The target is a DUF2019 domain-containing protein from an unclassified Pontibacter, and the sequence used here may represent a single domain of it.

Target sequence: MEKDLIEEYKSLAATCARTDYSDKASVKNHNKAVGRMSKIVEKIATGQTPEKTAQFIDLLNIPEHKTSLWAAIHILEKLSVNKENEQKALSVINLAAQGDSADALGYQYWLKNWKQNQK

The binding site is mostly helical. It includes a loop bearing Y21, S22 and D23, the following helix from K24 to S38, a patch formed by W70, I73, H74 and E77, and a helical stretch from A102 to W110. The binder is an 89-residue minibinder that faces this site with its first two helices, the loop between them and its C-terminus.

Starting binder sequence: SKEIKKIVEKIKKKIKNVVEIAEDIEFNEPPNFGRPQQIFSLLRVVKELEKELDVLARKSKNKDIALQIDIKELKRILKEVEKELEKLL

The two are predicted to dock like this:
């Protein structure tokens, strides 16, 4: 039975949310999960129906485990979407980039690089 | 003092892990956009460990010179890790 790529992506985001940066095995598991998330997005970008792409974009509405933030970044980096969805993804990231937490600083760095590479 | 010493040993283990994770980031870069986020997450752990060591140093003041030396050395290591992580940004 083939697993649903969208449900797998959400499960991998949950794995990343449990990362303990004082535990080497936990960080290795995080890196493995991120690699698989990236491959899922590549499969959606190259071989999936518009329905699957729409299901992925709907992840922008799921704040749990930072799923919406992972999805926003992958939408902007790897998918072709209309302006409305592009702006929605950016708004998710911009909101999370406020403040000085580790996550916020990471998103600030991402936004800086993304703006510099805009065409 | 005995309890404080056990906590310091747990912190030593966490510091060893943090050093190894920082080395992995430097030499085996994660395969995606998340490198700055991982660096900042690790820096947060470093800073929390520094704060824990400050508390333990205060609690053991004038009671255990060997423990004070250990805490000072652990703080020095954490500062070096902090500097190395900032270079990777």
């Amino acid at each position: 039975m083939e697993k649903d790529l969208i449900e797998e992506y959400k499960s991998l985001a949950a794995t990343c949310a449990r990362t303990d940066y004082s535990d080497k095995a936990s960080v290795k598991n995080h890196n493995k999960a991120v690699g698989r998330m990236s491959k899922i997005v590549e499969k959606i970008a190259t071989g999936q129906t518009p329905e699957k792409t729409a299901q992925f974009i709907d992840l922008l509405n799921i704040p749990e485990h930072k799923t919406s933030l992972w999805a926003a970044i992958h939408i902007l980096e790897k998918l072709s979407v209309n302006k409305e969805n592009e702006q929605k993804a950016l708004s998710v990231i911009n909101l999370a980039a406020q403040g000085d937490s580790a996550d916020a600083l990471g998103y600030q760095y991402w936004l800086k690089n993304w703006k510099q590479n805009q065409k | 003092s005995k309890e404080i010493k056990k906590i310091v040993e747990k912190i030593k283990k966490k510091i060893k892990n943090v050093v190894e994770i920082a080395e992995d980031i430097e030499f085996n870069e994660p395969p995606n956009f998340g490198r700055p986020q991982q660096i900042f997450s690790l820096l947060r752990v470093v800073k929390e460990l520094e704060k824990e060591l400050d508390v333990l140093a205060r609690k053991s003041k004038n009671k255990d010179i060997a423990l004070q030396i250990d805490i000072k050395e652990l703080k020095r290591i954490l500062k070096e890790v902090e500097k190395e992580l900032e270079k990777l940004l």

Structures and binding effects alike are a computational model's estimates, plausible but not measured. Each variant is compared with the parent sequence, the best design up to that point, and substitutions always refer to the binder.

L89→V, at the binder's C-terminus, is predicted to bind worse than the parent sequence. Leucine rests against the ring of target Y109, whereas valine only grazes it. The shorter side chain probably lacks the reach to maintain this hydrophobic contact, and L89 is retained.

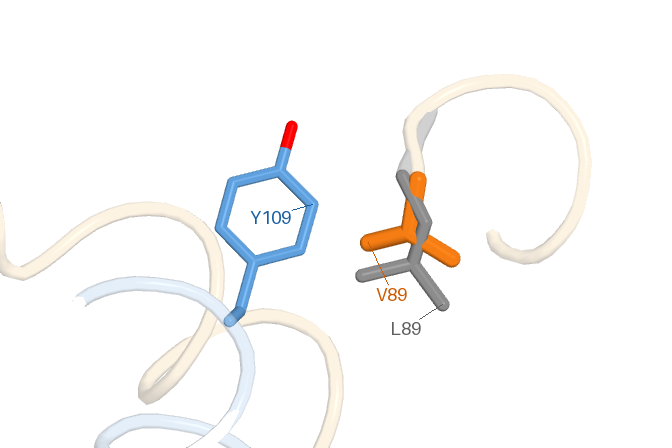
L89→V beside target Y109, with the old side chain in gray, the new one in orange and the target in blue. These views use one predicted model apiece and draw its polar contacts as dashes; some don't hold up in repeat predictions, and the text doesn't count them.

D24→Y, in the first helix, scores far below the parent sequence and is discarded. The aspartate makes marginal contact with target K24, and the tyrosine makes equally marginal contact with target N31. These contacts do not account for so large an effect, although losing a negative charge near a lysine may contribute.

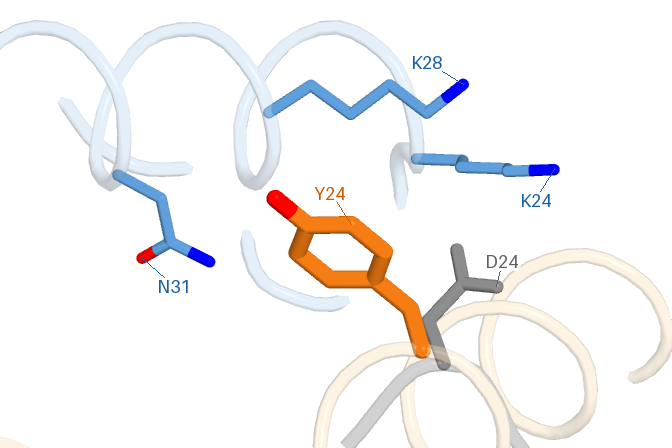
D24→Y with target K24, K28 and N31.

L42→R, in the second helix, is strongly disfavored by the calculation. Leucine lies against target Y21, but with arginine the model cannot place the binder reliably, so no new contacts can be described. A long, charged side chain may be a poor match for this nonpolar contact. Leucine stays.

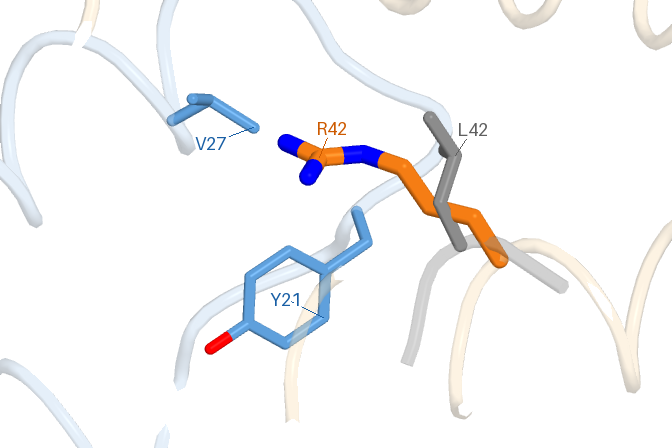
L42→R with target Y21 and V27.

F33→W, in the loop between the first two helices, scores about level with the parent sequence. Phenylalanine contacts target W70, I73, H74, E77 and W110, and tryptophan keeps all of these except H74. The patch appears to accept either aromatic ring with no reward for the larger one, so F33 remains.

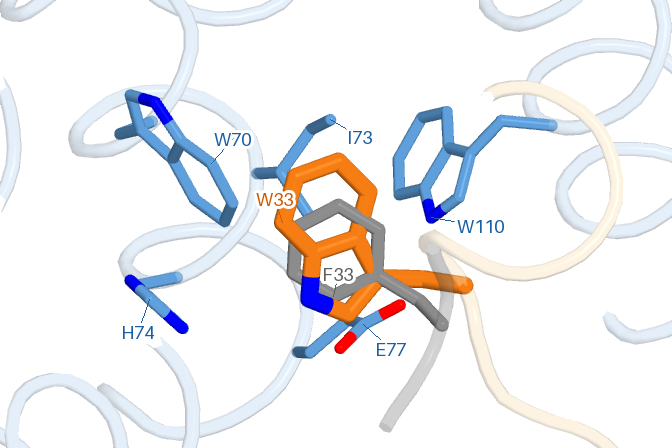
F33→W with target W70, I73, H74, E77 and W110.

E20→W, in the first helix, is predicted to be harmless but no improvement, and is not adopted. Glutamate lies along target K24 and forms a salt bridge with it, while tryptophan gives up the charge pair and leans on target K24 and K28. Binder I21 also reaches target Y21, and binder D24 hydrogen-bonds to target N31. These gains may offset the lost salt bridge.

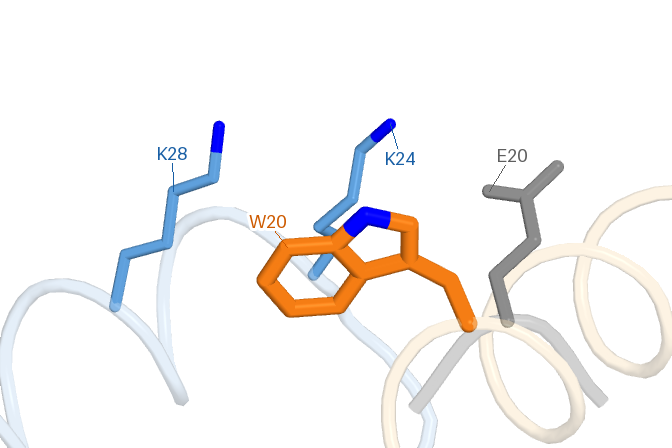
E20→W with target K24 and K28.

V45→L, in the second helix, is predicted to be harmful and is dropped. Both side chains touch target Y21 and S22, but the variant loses the hydrogen bond from binder Q38 to Y21. The extra bulk may disturb how the tyrosine sits against this helix.

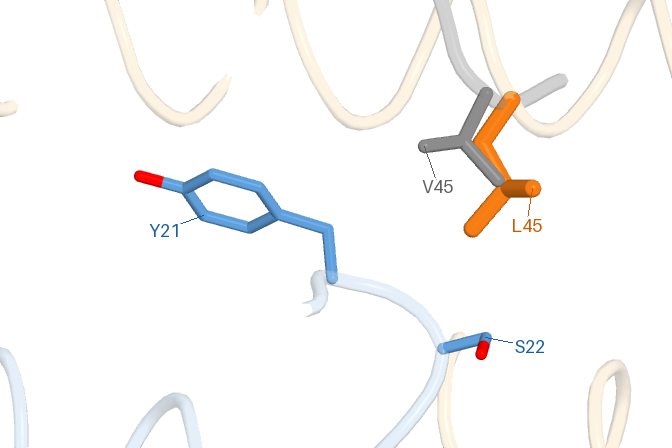
V45→L with target Y21 and S22.

N17→S, in the first helix, is predicted to bind better. Asparagine hydrogen-bonds to the backbone of target S22, whereas serine instead nestles against target D23 and K24. The fit against these neighbors may be worth more than the original bond. This variant becomes the parent sequence.

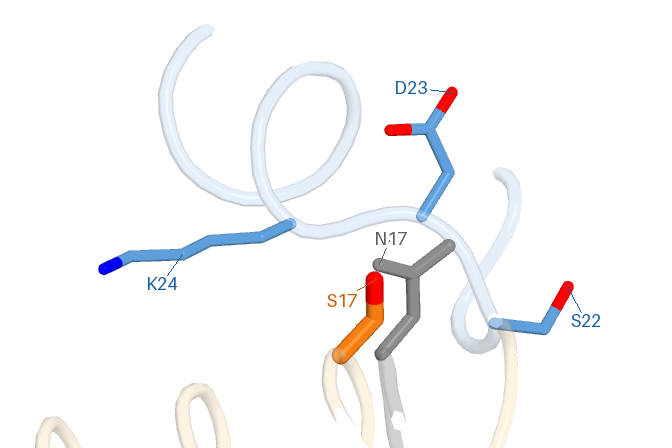
N17→S with target S22, D23 and K24.

V45→L, now in the S17 background, scores below the parent sequence. Leucine again keeps the contacts with target Y21 and S22, and again the bond from binder Q38 to Y21 disappears. Binder S17 also exchanges its contact with target D23 for a hydrogen bond to the S22 backbone. The repeated result suggests limited room at position 45, and valine is kept.

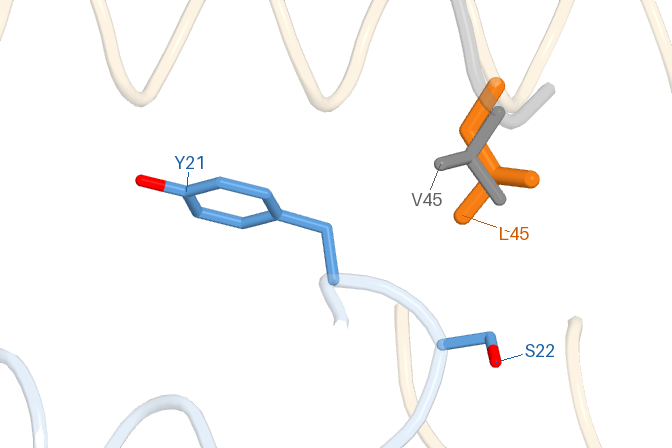
V45→L in the S17 background, with target Y21 and S22.

D24→E leaves predicted binding essentially unchanged and is not carried forward. Aspartate brushes target K24, and the longer glutamate brushes both K24 and K28, while binder Q37 loses contact with target Y107. Set beside the tyrosine result, this is consistent with a preference for an acidic side chain near these lysines.

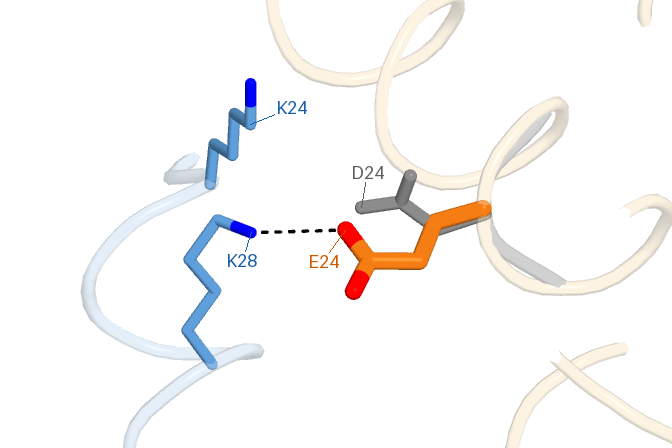
D24→E with target K24 and K28.

G34→N, at the start of the second helix, is favored by the calculation. Glycine has no side chain and makes no persistent contact with the target. Asparagine hydrogen-bonds to target H30 and rests against target W70, so the gain plausibly comes from occupying an unused spot with a group that suits both neighbors. N34 joins S17 in the parent sequence.

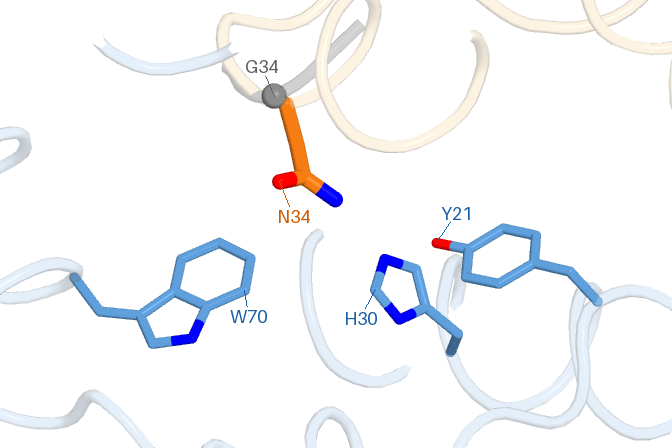
G34→N with target Y21, H30 and W70.

S17→D scores roughly the same as the parent sequence. Aspartate preserves the contacts with target D23 and K24 and adds a hydrogen bond to the K24 backbone, but it also brings a negative charge close to that of D23. The bond and the repulsion may cancel, and serine stays.

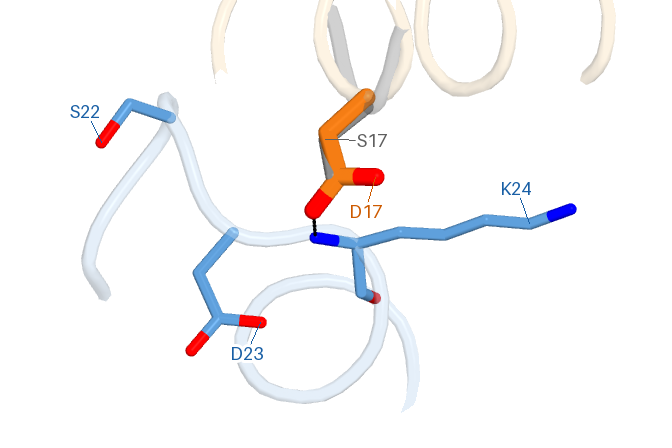
S17→D with target S22, D23 and K24.

L42→I is predicted to bind worse and is set aside. Isoleucine still contacts target Y21, and binder D24 gains a salt bridge with target K24. However, binder S17 comes away from target D23 and K24, and binder Q38 loses its bond to Y21. Because the two isomers are similarly hydrophobic, side-chain shape probably matters here, with branching near the backbone perhaps shifting the neighboring contacts.

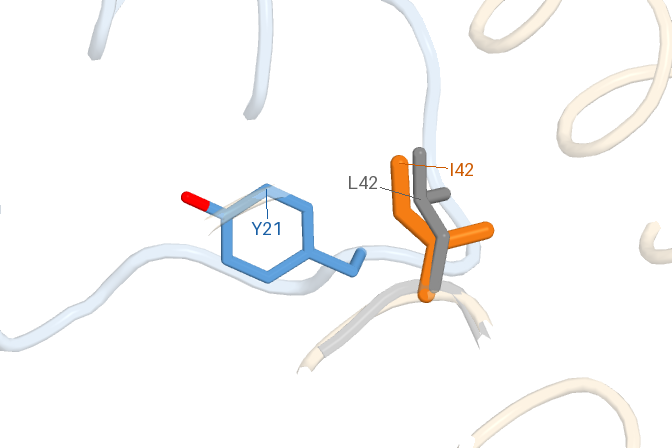
L42→I with target Y21.

L42→A is disfavored by the calculation. Alanine scarcely reaches target Y21, and although binder I21 now touches that ring, binder S17 loses contact with target K24. Together with the arginine and isoleucine variants, this suggests that the position needs the size and shape of leucine as well as its nonpolar character. L42 is retained.

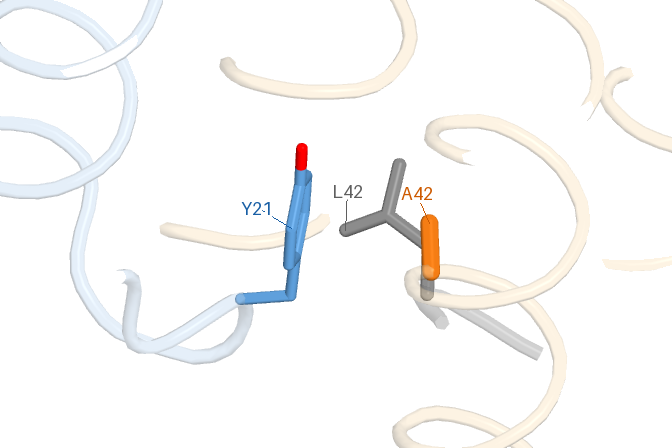
L42→A with target Y21.

F40→I, in the second helix, scores below the parent sequence. Phenylalanine spans target A102, L105, G106 and Y109, while isoleucine reaches only A102 and L105. Binder P36 picks up contact with G106, and new hydrogen bonds link binder E29 to target N31 and binder Q37 to the backbone of target D103. These apparently cannot replace a broad ring lying over the glycine and against the tyrosine, so F40 stays.

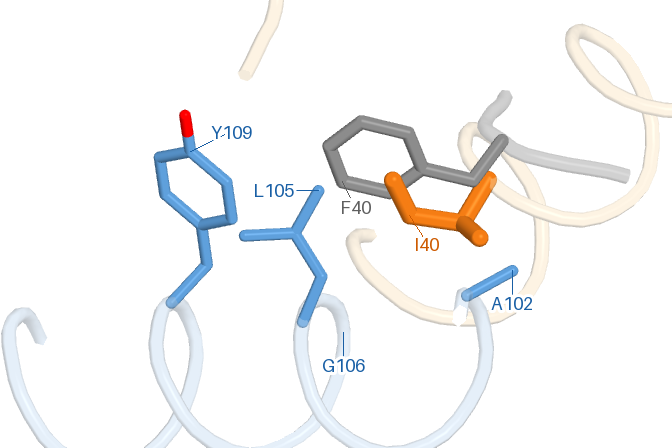
F40→I with target A102, L105, G106 and Y109.

K14→R in the first helix and Q37→M in the second are together predicted to be neutral. Arginine keeps the lysine's contact with target S22 and adds a hydrogen bond to it, and methionine lies against target G106 and Y107 as glutamine does in the parent sequence. Binder V18 gains contact with S22 and binder E29 bonds to target N31, while binder S17 loses target K24. The individual effects cannot be separated, and neither substitution is adopted.

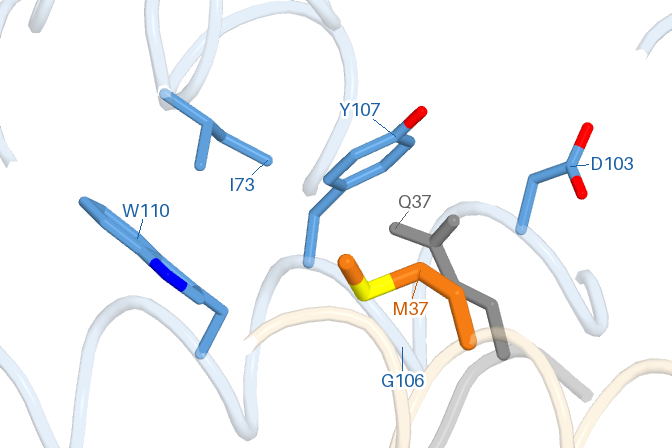
Q37→M with target I73, D103, G106, Y107 and W110.

Q38→T and S41→Q, both in the second helix, are jointly predicted to be helpful. Threonine remains against target Y21 but gives up the glutamine's hydrogen bonds to Y21 and target N31. At position 41, serine touches only Y21, whereas the longer glutamine also reaches target A102 and hydrogen-bonds to target D103. Elsewhere, binder E29 bonds to N31, binder Q37 bonds to the D103 backbone, and binder F33 meets target V34. The pair may work by linking the Y21 loop to the A102 helix while E29 takes over N31, but neither substitution can be credited alone. Both enter the parent sequence.

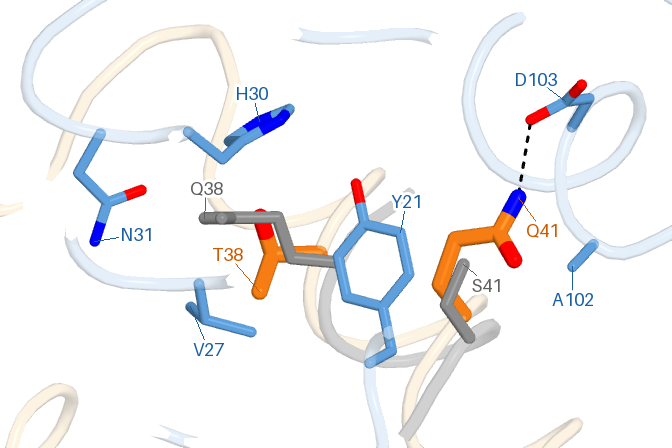
Q38→T and S41→Q with target Y21, V27, H30, N31, A102 and D103.

L89→Q scores far below the parent sequence and is discarded. Glutamine makes only glancing contact with target Y109, where leucine sits firmly. Binder F40 also loses Y109, and binder F33 loses target V34. As with valine, the result suggests that a nonpolar side chain of sufficient reach is needed here, possibly to support the neighboring aromatic contact as well.

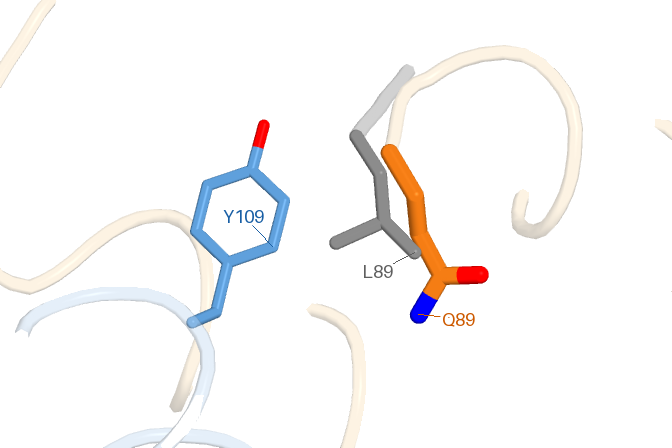
L89→Q with target Y109.

The best design overall carries N17→S, G34→N, Q38→T and S41→Q. It is predicted to bind far better than the starting design, and its interface is modelled with confidence.

Final binder sequence: SKEIKKIVEKIKKKIKSVVEIAEDIEFNEPPNFNRPQTIFQLLRVVKELEKELDVLARKSKNKDIALQIDIKELKRILKEVEKELEKLL

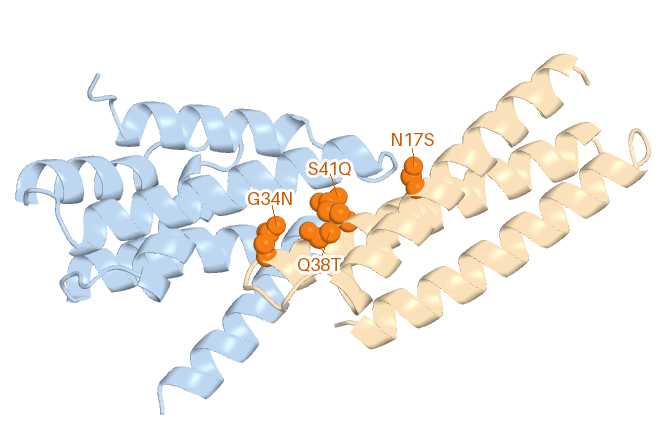
The final complex, with the target in pale blue, the binder in pale orange and the side chains that differ from the start as orange spheres.

For this target, the predictions favor closely fitted nonpolar side chains around the tyrosines Y21 and Y109. Target Y21 is best served by leucine at binder position 42 and valine at 45. The surface from target A102 to Y109 favors an aromatic ring at 40, with leucine at 89 alongside Y109. Binder position 33 covers the patch around target W70 about equally well with phenylalanine or tryptophan.

Among the polar positions, the calculation favors asparagine at 34 to engage target H30 and W70, and threonine at 38 paired with glutamine at 41, which reaches target D103. Near target D23 and K24, it favors serine over asparagine at 17, with aspartate tolerated. An acidic residue suits position 24, while 20 accepts glutamate or tryptophan. The changes to avoid, on these predictions, are a charged, smaller or differently branched residue at 42, added bulk at 45, loss of the ring at 40, a shorter or polar residue at 89, and tyrosine at 24.